Scientist: The target is a DUF190 domain-containing protein: MRVSLLVFRLPSGTPNAEVGKFVKKLYGQATSSWGGKYTYRRPGLLDGVPHRKLLRGVVIVQRKDLAKVLAFLGEWKALVEVREIRPTVEDLQFLEKEPSAHGGGW

The starting antibody Fv is: VH: QVELVQSGAEVKKPGESLKISCKGSGYGFLYYMVGWVRQAPGKGLEWMGEIIMIVDLIEYSPSFQGQVTISADKSISTAYLQWSSLKASDTAMYYCARTSKIRTYLAYWGQGTLVTVSS VL: DIALTQPASVSGSPGQSITISCTGTSSEVGRLYSVSWYQQHPGKAPKLMIYEVSKRPSGVSNRFSGSKSGNTASLTISGLQAEDEADYYCSSYSDAQIGTVFGGGTKLTVL

Where do they meet?

Colleague: All structures and binding effects here are computed, not measured. H: and L: mark the heavy and light chains, each numbered sequentially; unprefixed residues are the target's.

The site centers on the helix from Arg63 to Glu75. H:Tyr31, H:Tyr32, H:Ile52, H:Ile54 and H:Val55 cover a nonpolar patch formed by its Leu70, Ala71, Leu73 and Gly74 and by strand residues Val80 and Val82. Salt bridges join H:Glu50 to Arg63, H:Glu59 to Arg2 and H:Lys101 to Glu75, while CDR-L3 rests against Lys64.

Scientist: Evaluate H:Ile102→Ala/L:Asp95→Tyr: better binder, worse binder, or equivalent?

Colleague: A far worse binder, by prediction, so the start remains the parent sequence. There, H:Ile102 in CDR-H3 lies against Phe72, and L:Asp95 in CDR-L3 against Lys64. The variant has no reliable pose, and the trial cannot separate the two mutations.

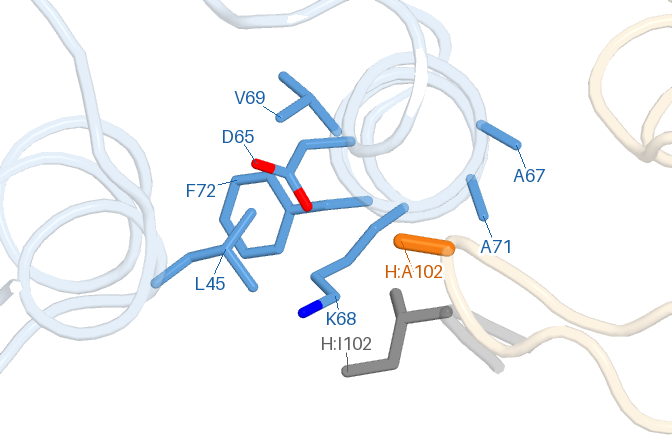
H:Ile102→Ala overlaid on the parent pose near Lys68, Ala71 and Phe72, with the old side chain gray, the new one orange and target residues blue. Throughout, dashed lines are the polar contacts of just the one model drawn; the discussion ignores those that don't recur across predictions.

Scientist: What's H:Thr104→Ser likely to do to binding?

Colleague: Likely nothing, and it isn't kept. This CDR-H3 threonine has no stable target contact, and serine, a methyl group smaller, only grazes Lys64.

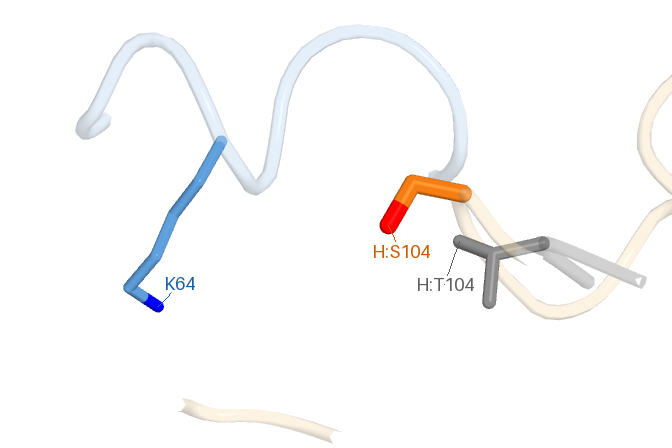
H:Thr104→Ser beside Lys64.

Scientist: Tag the H:Glu59→Tyr variant: better, worse or tie.

Colleague: Predicted far worse, and dropped. H:Glu59 in CDR-H2 forms a salt bridge with Arg2, whereas the variant cannot be placed with confidence. A bulky, neutral ring probably cannot replace that charge pairing.

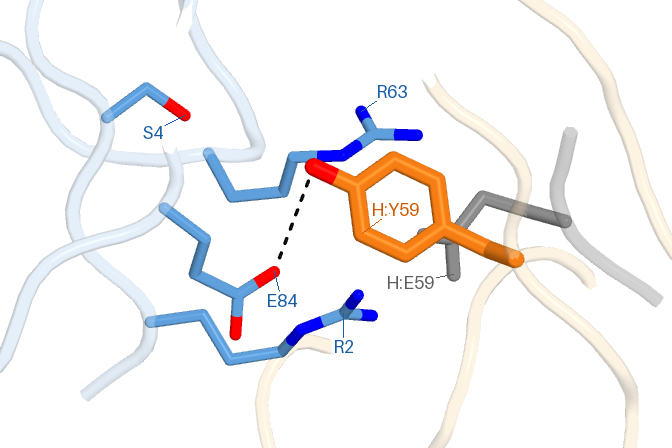
H:Glu59→Tyr with Arg2, Ser4, Arg63 and Glu84.

Scientist: After L:Ile98→Lys, how well does this binder bind?

Colleague: Probably better than before, by prediction, and this becomes the parent sequence. Either residue at this CDR-L3 position only brushes Arg2. Elsewhere, though, L:Tyr93 gains a hydrogen bond to Arg2, L:Asp95 settles against that arginine, and H:Thr104 meets Lys68. The benefit may therefore be indirect.

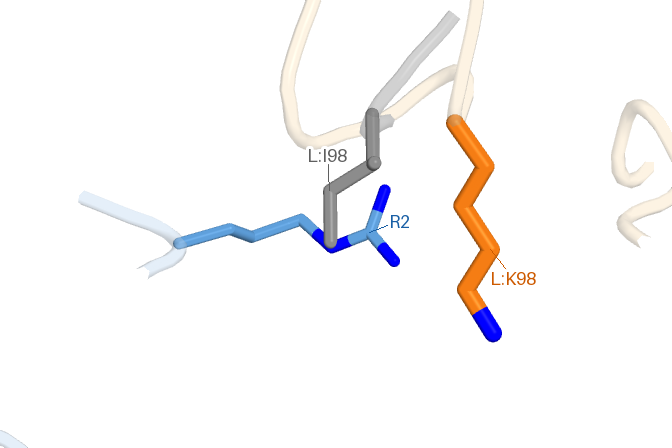
L:Ile98→Lys near Arg2, with the old binder overlaid on the new pose.

Scientist: Is H:Arg103→Lys/L:Arg31→His a better, worse or equivalent binder?

Colleague: Equivalent in the predictions, so neither mutation stays. H:Arg103 in CDR-H3 skims Trp106, L:Arg31 in CDR-L1 skims Gln62, and neither replacement holds a contact. There seems to be little to lose.

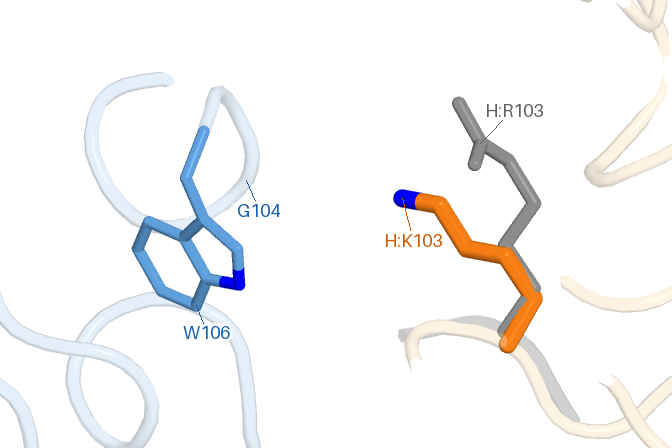
H:Arg103→Lys near Gly104 and Trp106.

Scientist: What's H:Ile102→Ser/L:Tyr33→Lys likely to do?

Colleague: Little change is expected, and the parent sequence stands. H:Ile102, now against Trp106, gives way to a serine with only glancing contacts, including Lys68 and Phe72. In CDR-L1, L:Lys33 makes a salt bridge to Glu98 where tyrosine has no regular partner, but L:Tyr93 loses its hydrogen bond to Arg2. Gains and losses may cancel.

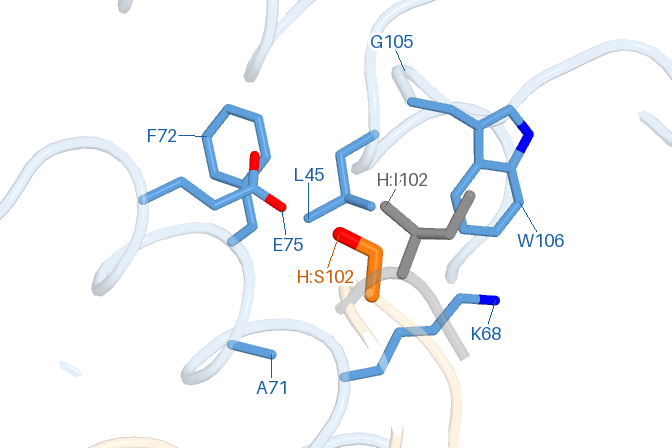
H:Ile102→Ser among Leu45, Lys68, Ala71, Phe72 and Trp106.

Scientist: Tag H:Thr104→Ser on this parent sequence: better, worse or tie.

Colleague: A predicted tie, not carried forward. Threonine's packing against Lys68 is exchanged for a faint touch on Lys64, which suggests that packing is worth little.

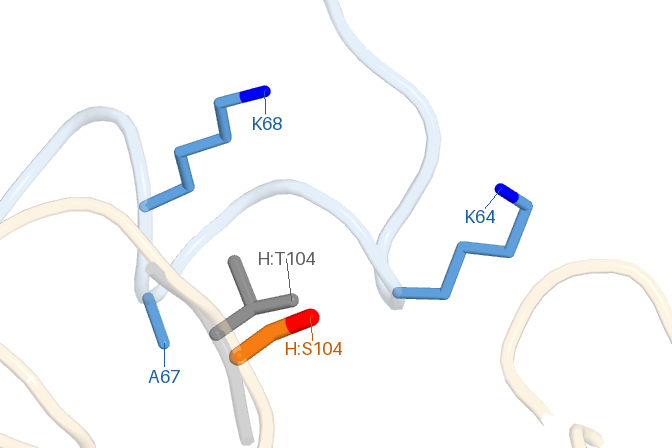
H:Thr104→Ser with Lys64, Ala67 and Lys68.

Scientist: After L:Tyr93→Asp, how well does it bind?

Colleague: Less well than before, the predictions say, so tyrosine stays. In CDR-L3 it lies along Lys64 and hydrogen-bonds to Arg2. Aspartate holds neither, and L:Asp95 also loses its packing against Arg2. An acid looks suited to these basic neighbors, but this one is probably too short to replace the ring.

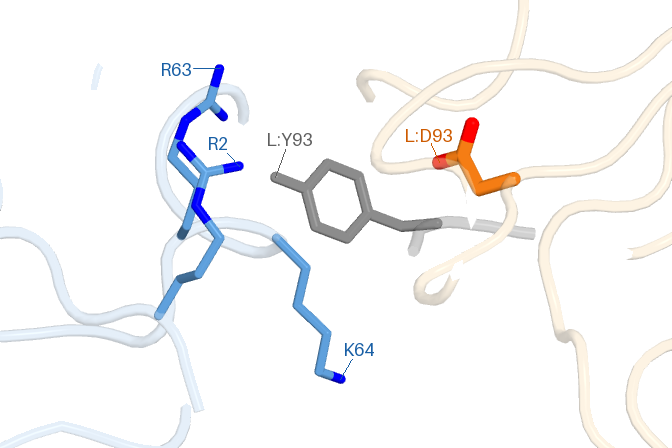
L:Tyr93→Asp with Arg2, Arg63 and Lys64.

Scientist: Evaluate H:Tyr32→Val/H:Ile102→Met/L:Asp95→Gln: better, worse or equivalent?

Colleague: Computed to be a far worse binder, and discarded. In the parent sequence, H:Tyr32 in CDR-H1 covers Ala71, H:Ile102 meets Trp106, and L:Asp95 sits against Arg2 and hydrogen-bonds to its backbone. The variant gives no trustworthy pose. Both trials replacing L:Asp95 fare badly, which casts suspicion on that position, though neither isolates it.

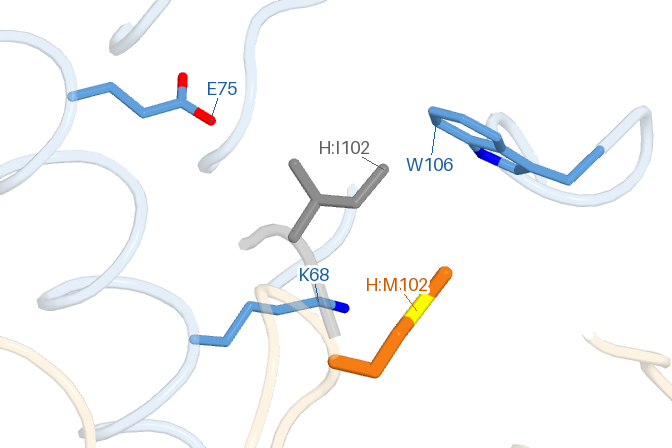
H:Ile102→Met overlaid on the parent pose, near Lys68, Glu75 and Trp106.

Scientist: What's H:Arg103→Ser likely to do to binding?

Colleague: It is predicted to enhance it greatly, giving a new parent sequence. Arginine only grazes Trp106 and serine has no lasting contact, so the contacts don't explain the gain. Since the earlier pair with lysine here ties, shedding a long, positive side chain may be what helps CDR-H3.

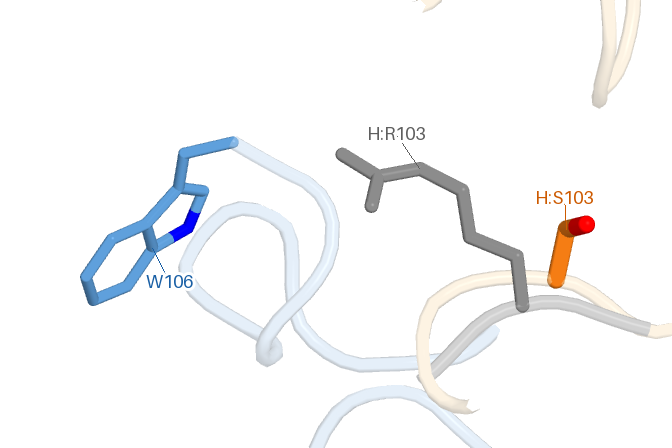
H:Arg103→Ser near Trp106.

Scientist: With that serine next door, tag H:Thr104→Ser: better, worse or tie.

Colleague: A tie as modeled, so threonine remains. Packing against Lys68 is replaced by a hydrogen bond to its backbone, apparently an even trade.

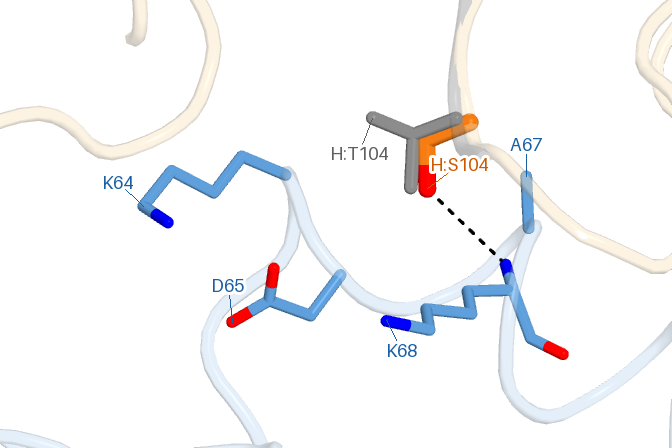
H:Thr104→Ser with Lys64, Asp65, Ala67 and Lys68.

Scientist: After H:Tyr32→Ala/H:Met33→Ala/H:Tyr105→Ser, how well does it bind?

Colleague: It is expected to bind better than before, and all three join the parent sequence. In CDR-H1, H:Ala32 gives up tyrosine's contact with Ala71, while H:Ala33 brushes Ala67 just as methionine does. Neither H:Tyr105 nor its replacement in CDR-H3 engages the target. No new contact accounts for the result. Less bulk may let the loops settle against the helix, but no single mutation can be credited.

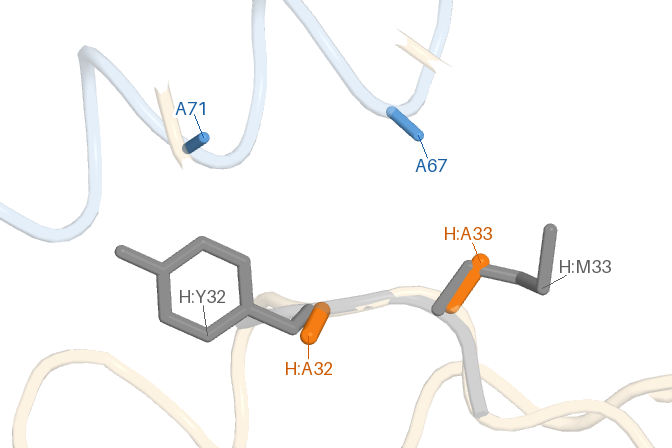
H:Tyr32→Ala/H:Met33→Ala beside Ala67 and Ala71.

Scientist: Evaluate H:Tyr31→Trp/H:Thr104→Ser: better binder, worse binder, or equivalent?

Colleague: A better binder in the predictions, and the new parent sequence. H:Tyr31 in CDR-H1 covers Leu70, Leu73 and Gly74 and hydrogen-bonds to the Ala78 backbone. Tryptophan loses that bond but keeps the packing and extends it to Val80, which H:Val55 releases. H:Ser104 trades threonine's contacts with Asp65 and Lys68 for a hydrogen bond to the Lys64 backbone. The larger ring plausibly suits this nonpolar patch, and the serine alone ties in earlier trials, but tryptophan is not tested by itself.

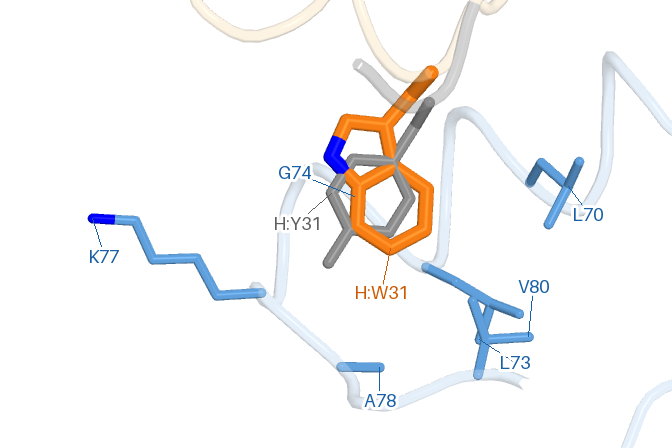
H:Tyr31→Trp among Leu70, Leu73, Gly74, Ala78 and Val80.

Scientist: What's H:Ile102→Trp/L:Arg31→Gly/L:Leu32→Phe likely to do?

Colleague: Likely nothing to predicted binding, so none is kept. H:Trp102 rests against Gly105 and Trp106, where isoleucine only skims Lys68, and H:Val55 gains contact with Leu70. In CDR-L1, however, glycine loses L:Arg31's hydrogen bond to Gln62 and its packing against Lys64. Phenylalanine merely grazes Lys64, whereas L:Leu32 hydrogen-bonds to it through the binder's backbone and leans on Glu98. Heavy-chain gains may offset light-chain losses.

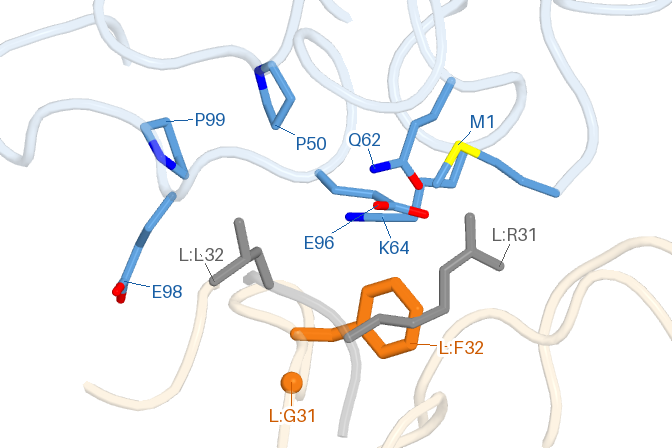
L:Arg31→Gly/L:Leu32→Phe near Gln62, Lys64 and Glu98.

Scientist: Tag the L:Lys55→Thr variant: better, worse or tie.

Colleague: A computed tie, leaving the parent sequence unchanged. Neither residue at this CDR-L2 position keeps contact with the target, which probably explains it.

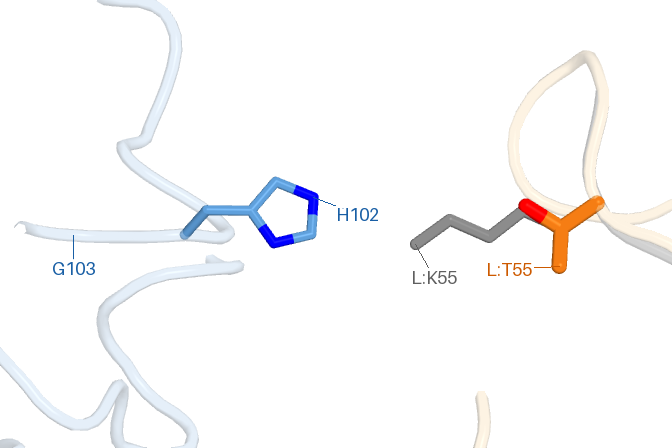
L:Lys55→Thr with the target's His102 and Gly103.

Scientist: Which variant ranks highest overall?

Colleague: The one carrying H:Tyr31→Trp/H:Tyr32→Ala/H:Met33→Ala/H:Arg103→Ser/H:Thr104→Ser/H:Tyr105→Ser/L:Ile98→Lys. It is predicted to bind far better than the start, with a confidently modeled interface. Its sequence is: VH: QVELVQSGAEVKKPGESLKISCKGSGYGFLWAAVGWVRQAPGKGLEWMGEIIMIVDLIEYSPSFQGQVTISADKSISTAYLQWSSLKASDTAMYYCARTSKISSSLAYWGQGTLVTVSS VL: DIALTQPASVSGSPGQSITISCTGTSSEVGRLYSVSWYQQHPGKAPKLMIYEVSKRPSGVSNRFSGSKSGNTASLTISGLQAEDEADYYCSSYSDAQKGTVFGGGTKLTVL

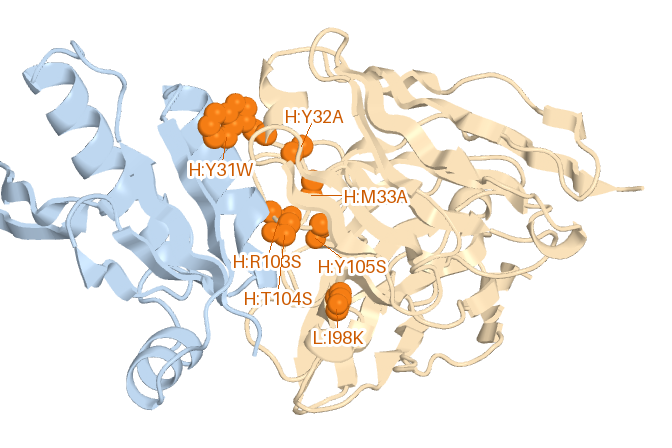
The final complex, with the target pale blue, the binder pale orange and side chains that differ from the start as orange spheres.

Scientist: So what does this target want from a binder?

Colleague: The predictions favor nonpolar cover for Leu70, Leu73, Gly74, Val80 and Val82, supplied by a large aromatic, H:Trp31, with H:Tyr27, H:Ile52 and H:Val55. Around that patch, the best model pairs opposite charges: H:Glu59 with Arg2, H:Glu50 with Arg63, H:Lys101 with Glu75, and L:Glu52 with Lys68, though only the first pair is probed by mutation. L:Tyr93 and L:Asp95 hold Arg2, while L:Tyr93 and CDR-L1 flank Lys64.

They also favor small side chains: H:Ser103 and, as a group, H:Ala32, H:Ala33 and H:Ser105. They argue against a long basic residue in place of H:Ser103, against losing the acid of H:Glu59 or the ring of L:Tyr93, and, less certainly, against replacing L:Asp95.